A nanobody against fly cytochrome b5

Target, cytochrome b5 from Schizophora (possibly a single domain of it): MSKEISLAEVKKHNKSEDLWVVIEDKVYDLTKFLHEHPGGEDSLISVAGRNGTREFVDVGHSQEAREIMKKFLIGNLAASDIKKPSVGGGK

Starting nanobody: DVQLVESGGGLVQPGGSLRLSCAASGRTFSISLMGWFRQAPGKEREFVVAISRAGVTFDAVSLEGRFTISRDNAKNTVYLQINSLRPEDTAVYYCASTNPVDLDTLLRPEGYDYWGQGTLVTVSS

Computed backbone of the complex, before any changes:
């Protein structure tokens, strides 16, 4: 997957029936995954349409979970958007 | 609650093929992901393949694509097609399901809430 996707485009996909998330500068379409288990991966749902890298890393997901995520990969975050701070906790 | 019933096991020759079925009954729409595990004598139960309700598949790389899962949601049934059977495929094959799905345990038995009784596949050596 080598398509570049802007953060502005990701933000349009912020609903349970159309849900994209940025994790570690990659864009994932989690729509089919979240529809089937609405109670799962709550940390990822909270970042729908946004950069959720910190939240994903803070959970401490296994290497197995990371390999599973590749099934949902749709592209890379556009280079101009990589420099933005991630959304997250305290200052 | 969900009941899972496997069928289709038996004795087969090396190089043969076998199709297992797993019929789910009970709370039909509560099943989100169905998986197949196997347990050889003296070994731990190991992941083979899984399929989500939407048809996304997850398979063990070590099995080299010889195991194919499919799903018929109208019949609440999943199928496991096993090709190019080898003696090391001899095991009890279990159907399992989970809802909700947990990424960190998807490939492990601990991630599944409901289990069938198993069906024995024996591949002659």
């Amino acid at each position: 997957m080598s398509k570049e996707i802007s953060l502005a485009e990701v933000k349009k996909h912020n609903k349970s029936e159309d849900l994209w998330v940025v994790i570690e500068d990659k864009v994932y379409d989690l729509t089919k995954f979240l529809h089937e288990h609405p109670g799962g991966e709550d940390s990822l749902i909270s970042v729908a349409g946004r950069n959720g890298t910190r939240e994903f890393v803070d959970v401490g997901h296994s290497q197995e979970a990371r390999e599973i995520m590749k099934k949902f990969l749709i592209g890379n975050l556009a280079a101009s958007d990589i420099k933005k701070p991630s959304v997250g906790g305290g200052k | 609650d969900v009941q899972l019933v496997e069928s289709g096991g038996g004795l087969v020759q090396p190089g043969g093929s076998l199709r297992l079925s797993c019929a789910a009954s009970g709370r039909t729409f509560s099943i989100s992901l169905m998986g197949w595990f196997r347990q050889a004598p003296g070994k731990e139960r190991e992941f083979v393949v899984a399929i989500s309700r939407a048809g996304v598949t997850f398979d063990a790389v070590s099995l080299e694509g010889r195991f194919t899962i499919s799903r018929d949601n109208a019949k609440n049934t999943v199928y496991l097609q096993i090709n190019s059977l080898r003696p090391e495929d001899t095991a009890v094959y279990y159907c399992a399901s989970t809802n909700p799905v947990d990424l960190d345990t998807l490939l492990r038995p601990e991630g599944y809430d409901y289990w069938g009784q198993g069906t024995l596949v024996t591949v002659s050596s």

The site combines the target's helical F33, A65, I68, M69 and F72, a nonpolar patch bordered by K32, E64 and K71, with loops around H37 to E41 and H61 to S62. The binder's CDR2 lies against target K32, E36, K71 and F72, while CDR3 reaches across the patch to H61 and S62. Numbering is sequential along each chain, not by an antibody scheme. Nothing here is measured in a lab: both the structures and the outcomes are computed. Each design makes substitutions in the best binder so far, called the parent.

The first design is A54S/R108H. A54 in CDR2 rests against target K32 and hydrogen bonds through its backbone to E36, while R108 in CDR3 only grazes target E64. For this binder, the pair is predicted to hinder binding. No reliable pose emerges, so contacts cannot explain the loss, and the starting nanobody remains the parent.

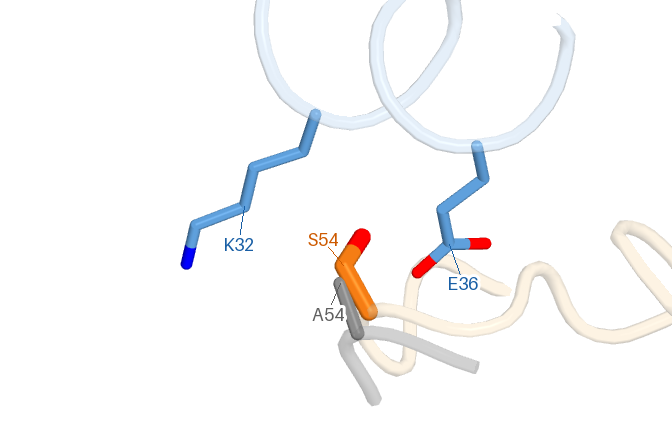
A54S with the old side chain in gray, the new one in orange, and target K32 and E36 in blue. These views use one predicted model apiece and draw its polar contacts as dashes; the text counts only contacts that most of the models share.

A54S/L106M combines the same serine beside target K32 with a substitution at L106, a CDR3 residue lying on target I68. Predicted binding goes down, and the binder cannot be placed with confidence. Serine is common to both losses, but it is not tested alone, so the cause stays open. The parent is unchanged.

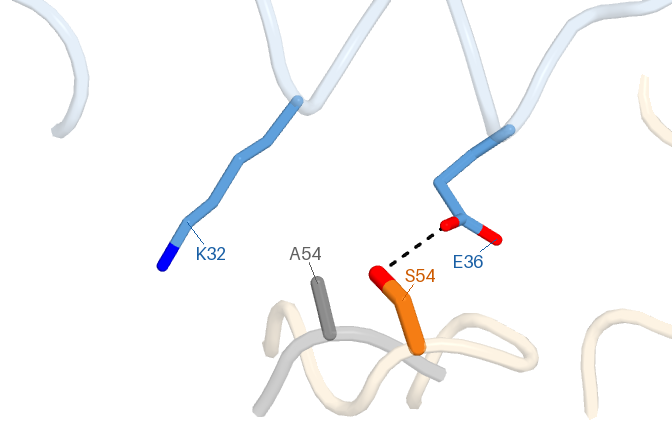
A54S beside target K32 and E36.

S52Y/V56I alters CDR2, where S52 hydrogen bonds to target E36 and V56 touches target F72. As modeled, it appears to impair binding, and it is dropped. There is no dependable pose to inspect. A rigid tyrosine ring or the extra methyl of isoleucine may crowd this edge of the site.

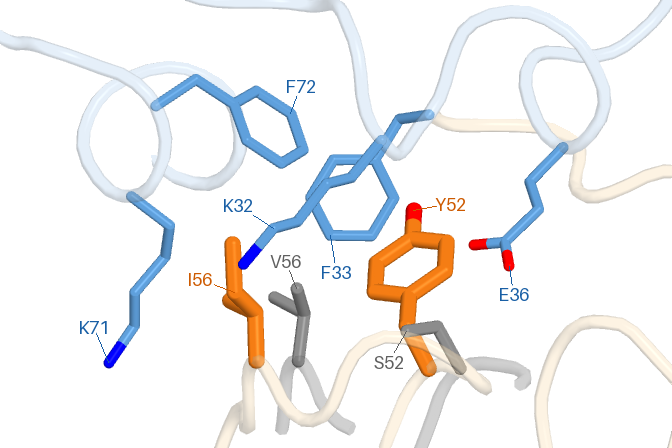
S52Y and V56I with target K32, F33, E36, K71 and F72.

P100Y/R108H replaces the CDR3 proline that sits against target H37 and the arginine that brushes target E64. The change is predicted to help binding, and this design becomes the parent. Y100 lies on target G39 and G40, whose lack of side chains leaves backbone open to a flat ring, and H108 both rests against target E64 and hydrogen bonds to it. Elsewhere, binder F58 gains contact with target F33 and binder L103 gains a backbone hydrogen bond to target E41, while binder S52 loses its bond to target E36. CDR3 probably seats better as a whole, though the credit cannot be divided.

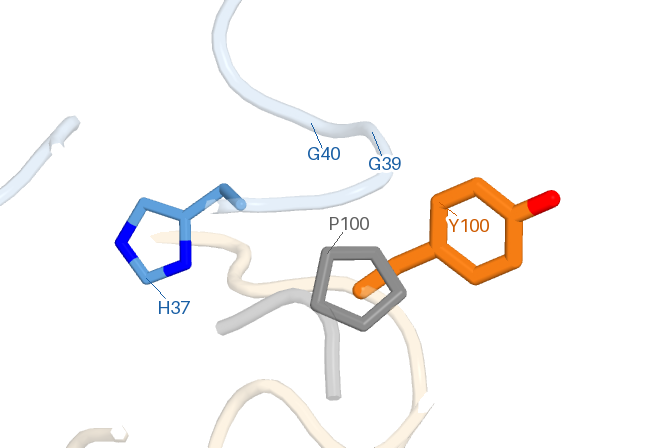
P100Y with target H37, G39 and G40.

L103I/D104W changes the middle of CDR3. L103 nestles among target F33, E41, H61, A65, I68 and M69, and D104 hydrogen bonds to target H61 and S62, including the S62 backbone. The expected effect is to weaken binding greatly, so the parent stays. No convincing pose remains. Isoleucine branches closer to the backbone and may fit the pocket poorly, while tryptophan cannot accept hydrogen bonds as aspartate does; either could be enough.

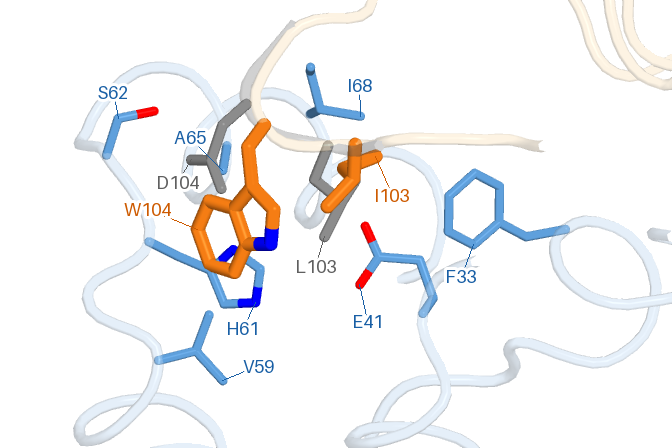
L103I and D104W laid onto the parent's pose, with target F33, E41, H61, S62, A65 and I68.

T57D/L103I pairs that isoleucine with a substitution at T57 in CDR2, whose backbone hydrogen bonds to target K71. For this binder, the pair severely hinders predicted binding and is set aside. Aspartate near a lysine might seem attractive, but the existing bond uses the main chain, and threonine may hold that stretch in a suitably extended shape. With no trustworthy pose, this cannot be separated from a poor fit at 103.

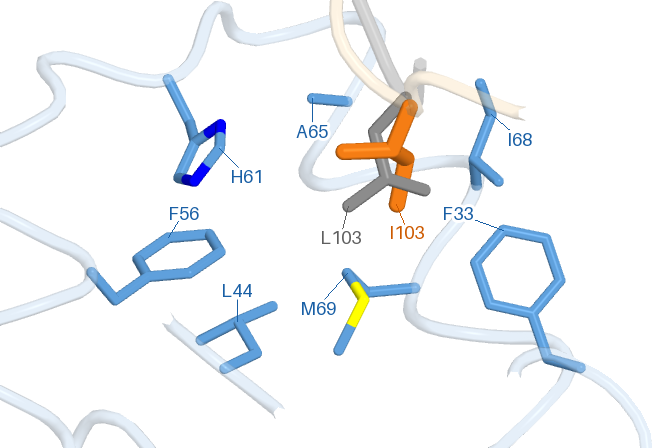
L103I among target F33, L44, F56, H61, A65, I68 and M69.

L103P/L107A replaces the pocket leucine and a second CDR3 leucine, which lies along target E64 and I68. Computed binding falls sharply, the placement becomes uncertain, and the parent is kept. Both substitutions remove nonpolar surface that covers the target helix. Proline also restricts the loop and lacks an amide hydrogen, which could disturb the backbone bond to target E41.

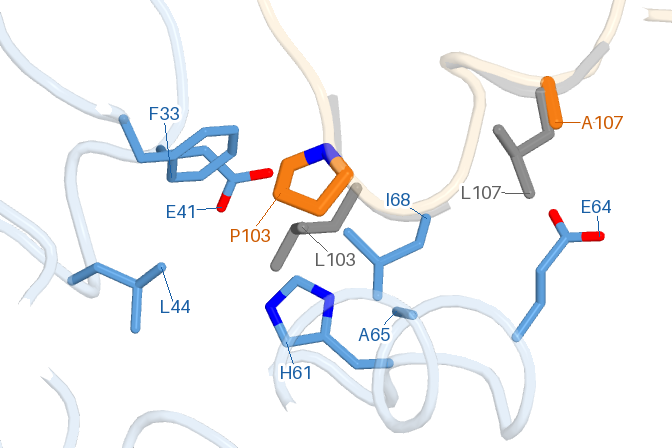
L103P and L107A laid onto the parent's pose, with target F33, E41, H61, E64 and I68.

In F58Q/D102E, the old CDR2 phenylalanine contacts target F33, I68, K71 and F72, and the old CDR3 aspartate sits near the like charge of target E41. The modeled pair appears to impair binding badly and is not kept. No pose is well defined. Glutamine probably covers the nonpolar patch poorly, and glutamate lengthens the side chain without removing the repulsion.

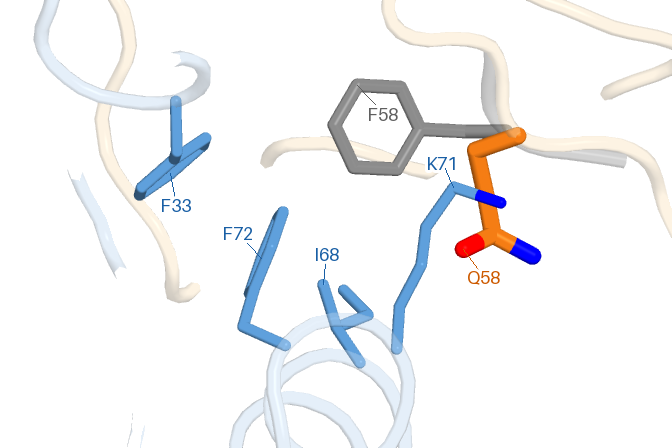
F58Q laid onto the parent's pose, with target F33, I68, K71 and F72.

D102R/D104W reverses the charge next to target E41 and replaces the aspartate bonded to target H61 and S62. The change is predicted to hurt binding greatly, and the parent stands. Arginine could in principle pair with E41, but no credible pose supports that. A second large loss involving D104W suggests that the small polar residue matters, without isolating it.

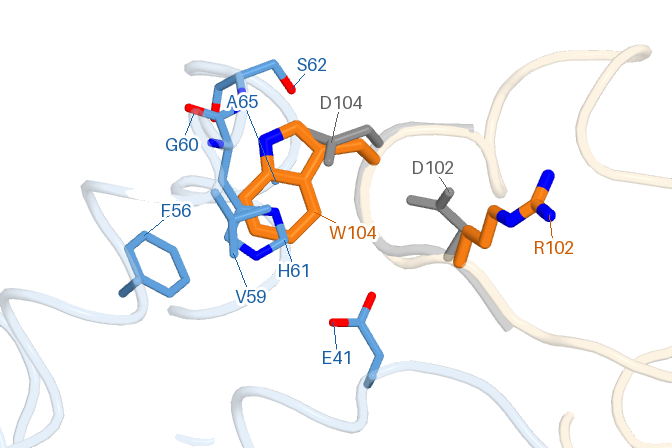
D102R and D104W laid onto the parent's pose, with target E41, V59, G60, H61 and S62.

T57P/D102E puts proline where the binder backbone bonds to target K71 and lengthens the acid near target E41. Its computed effect is to weaken binding severely, and it is discarded. The complex is too uncertain to read. Proline may break the backbone bond or bend CDR2, although D102E also appears in an earlier large loss and may contribute.

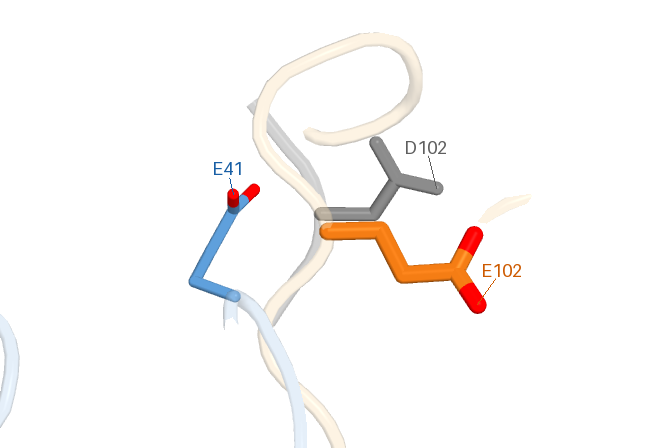
D102E laid onto the parent's pose, beside target E41.

S52L/L106M changes S52, which in this parent only skims target K32, and L106, which rests on target I68. For this binder, the pair is expected to help binding, and both substitutions carry forward. L52 reaches target F33 and F72, and M106 keeps the contact with I68. Binder F58 loses touch with target F33, and binder V101 with target H37. A plausible reading is that a little-used polar residue gives way to one that suits the aromatic patch, though the flexible methionine may share in the gain.

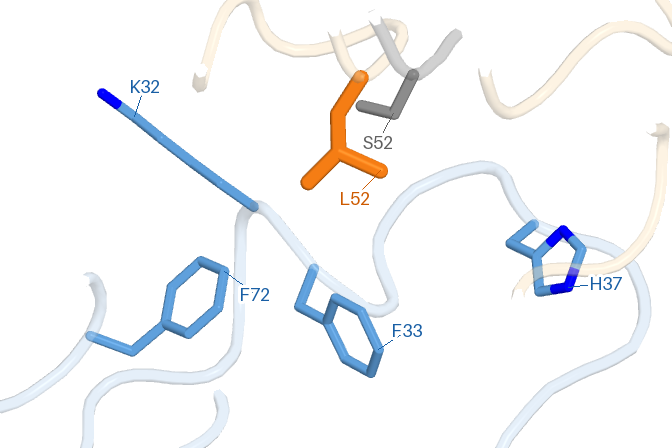
S52L with target K32, F33, H37 and F72.

R53G/A54S alters the CDR2 tip, where R53 now makes only glancing contact with target E36 and A54 leans on target K32. Predicted binding goes up, making this the new parent. G53 has no steady target contact, while S54 stays against K32 and adds a hydrogen bond to its backbone. Glycine may let the turn bring the serine into position, or help by removing a positive charge near the lysine. A54S also features in two earlier losses, so its value may depend on its neighbors.

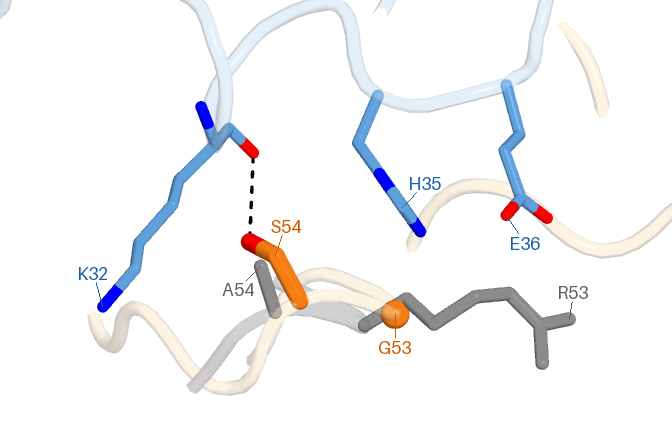
R53G and A54S with target K32, H35 and E36.

F58I/N99Q replaces the ring lying across target I68, K71 and F72, along with a CDR3 asparagine that just reaches target G39. As modeled, it appears to impair binding, and the parent is retained. I58 still touches I68 and K71 but loses F72, Q99 only grazes target P38 and G39, and binder L52 picks up target H37. The missing ring-to-ring contact is the likeliest cost.

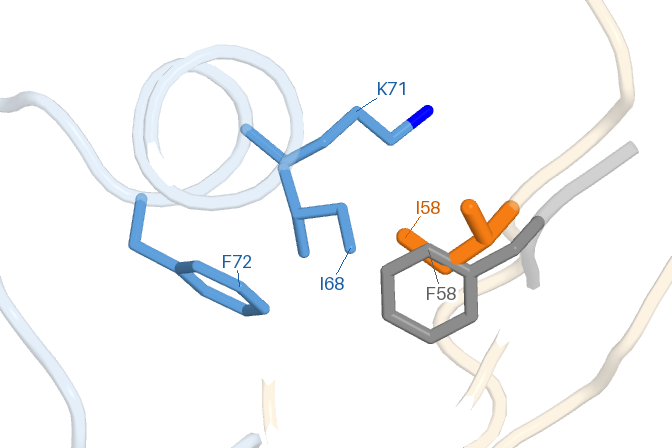
F58I with target I68, K71 and F72.

S54W/T57W places tryptophans at the serine bonded to the target K32 backbone and the threonine whose backbone bonds to target K71. The change hurts predicted binding severely, yields no reliable pose and is dropped. The serine hydroxyl is gone, and the large rings may keep CDR2 from approaching closely enough for main-chain hydrogen bonds.

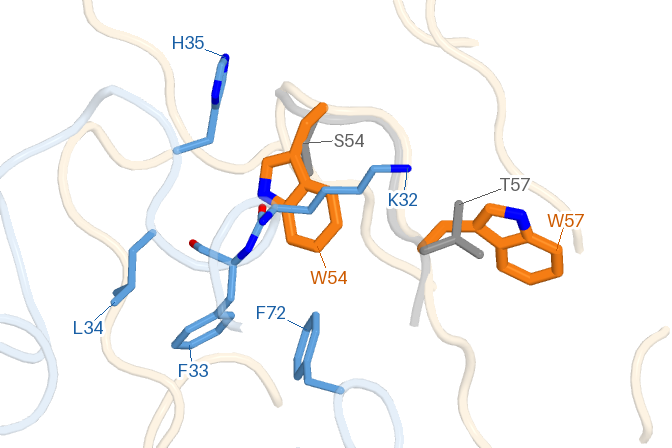
S54W and T57W laid onto the parent's pose, with target K32, F33, L34, H35 and F72.

F58W/L107F enlarges two binder residues along the target helix, F58 on I68, K71 and F72, and L107 on E64 and I68. The modeled effect is to weaken binding, so neither is kept. Both new rings touch the same target residues as before, but binder M106 loses a contact it has with target F33 in the parent. The added bulk finds no new partners and may nudge CDR3 away from the patch.

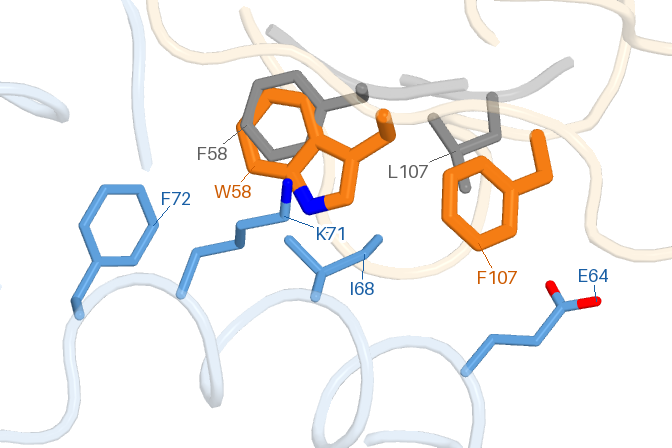
F58W and L107F with target E64, I68, K71 and F72.

T57Y/Y100T changes the threonine bonded through its backbone to target K71 and the tyrosine lying on target G39. For this binder, the pair is computed to hinder binding greatly, and the parent stays. The binder has no dependable placement. Threonine at 100 probably cannot cover the glycine loop as a ring does, while tyrosine at 57 may disturb CDR2.

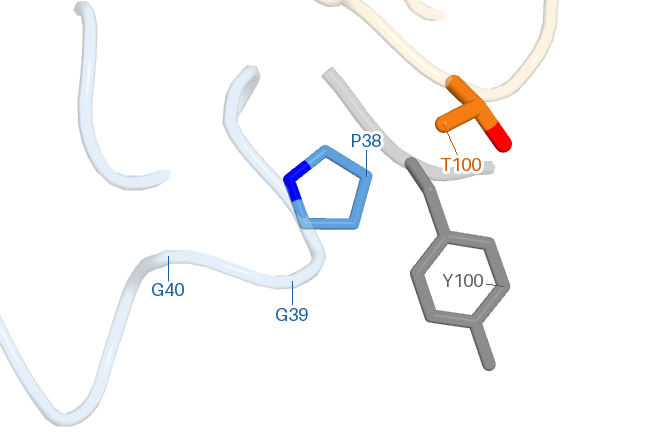
Y100T with target P38, G39 and G40.

L103Q/M106A replaces the pocket leucine and the methionine that spans target F33 and I68. Expected binding drops steeply, no clear pose is found, and the design is set aside. Burying a polar amide among nonpolar side chains is likely costly, and alanine is probably too short to bridge the surface that methionine covers.

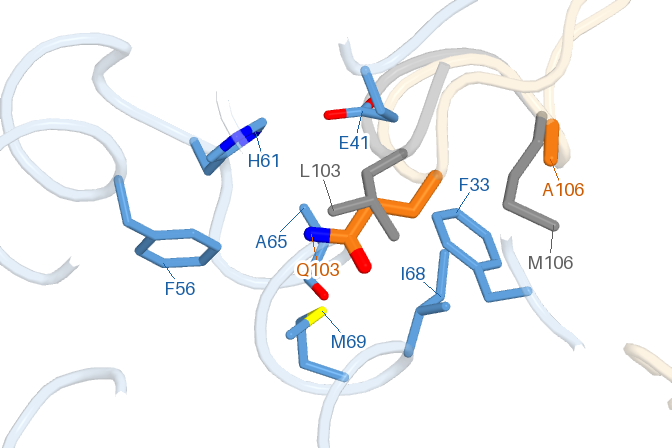
L103Q and M106A laid onto the parent's pose, with target F33, E41, H61, A65, I68 and M69.

F29W/D104E changes a CDR1 residue with no steady target contact and the aspartate that engages target H61 and S62. The modeled pair appears to impair binding and is not carried forward. W29 brushes target H37, while E104 keeps the hydrogen bonds to H61 and S62 and also presses against S62. The contacts do not explain the loss.

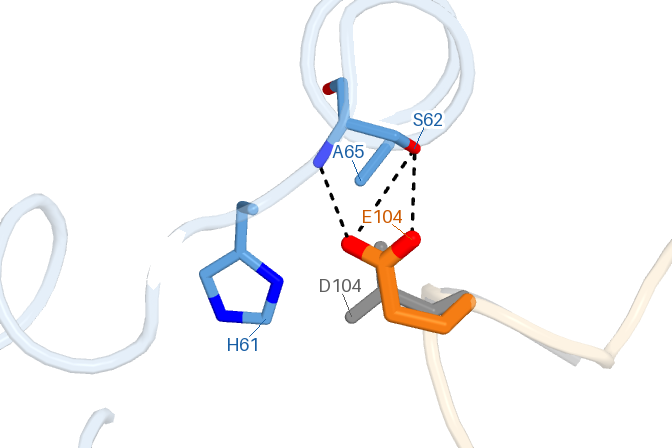
D104E with target H61, S62 and A65.

S54E/M106V replaces the serine bonded to the target K32 backbone and the methionine on target F33 and I68. The change is predicted to hurt binding greatly, leaving the parent in place. No trustworthy pose results. Glutamate might complement the lysine's charge, but it cannot donate a hydrogen bond as serine can, and the short, branched valine may not reach the patch.

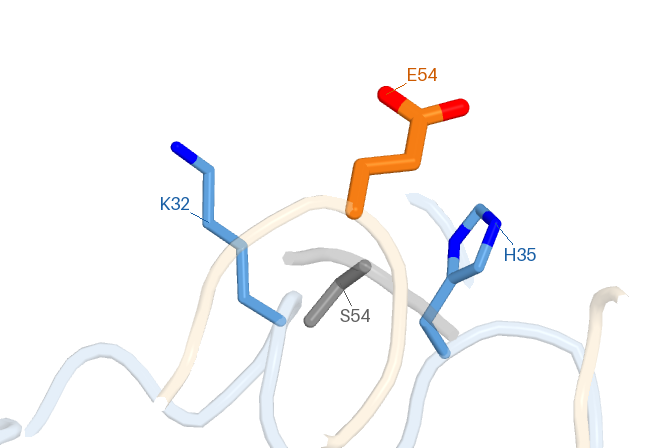
S54E laid onto the parent's pose, with target K32 and H35.

The best design overall is S52L/R53G/A54S/P100Y/L106M/R108H. It is predicted to bind far better than the starting nanobody, with moderate confidence in the modeled interface.

Final nanobody: DVQLVESGGGLVQPGGSLRLSCAASGRTFSISLMGWFRQAPGKEREFVVAILGSGVTFDAVSLEGRFTISRDNAKNTVYLQINSLRPEDTAVYYCASTNYVDLDTMLHPEGYDYWGQGTLVTVSS

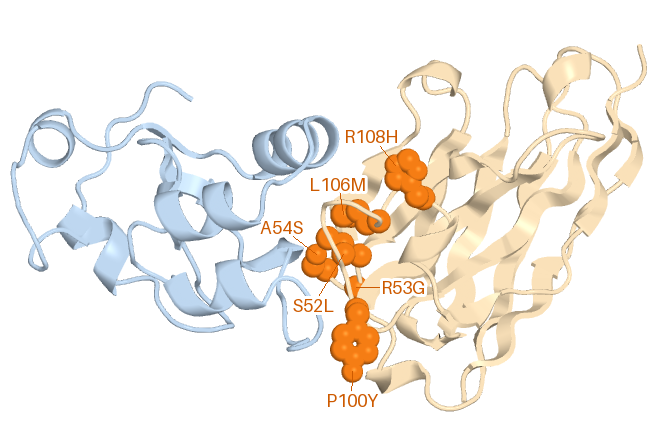
The whole final complex, with the target in pale blue, the binder in pale orange, and side chains that differ from the start as orange spheres.

The predictions favor a binder that covers the target's nonpolar patch with closely fitted side chains. Binder L103 is central, sitting among target F33, H61, A65, I68 and M69 with its backbone bonded to E41. Around it, binder L52, V101 and M106 meet target F33, binder V56 and F58 cover target K71 and F72, and binder F58, M106 and L107 share target I68. Since substitutions always come in pairs here, the preference at any single position is an inference.

At the rim, the predictions favor compact polar groups and a close backbone approach: D104 at target H61 and S62, H108 at target E64, T57 at target K71, and S54, preceded by glycine, at target K32. A flat ring at binder position 100 appears to suit the target's glycine loop. Binder D102 remains near the like charge of target E41, and whether relieving that would help is unresolved.

The predictions argue against reshaping L103 or making it polar, exchanging F58 for a polar, aliphatic or larger side chain, shortening M106, resizing L107, enlarging D104, replacing T57, and putting bulk or negative charge at binder position 54.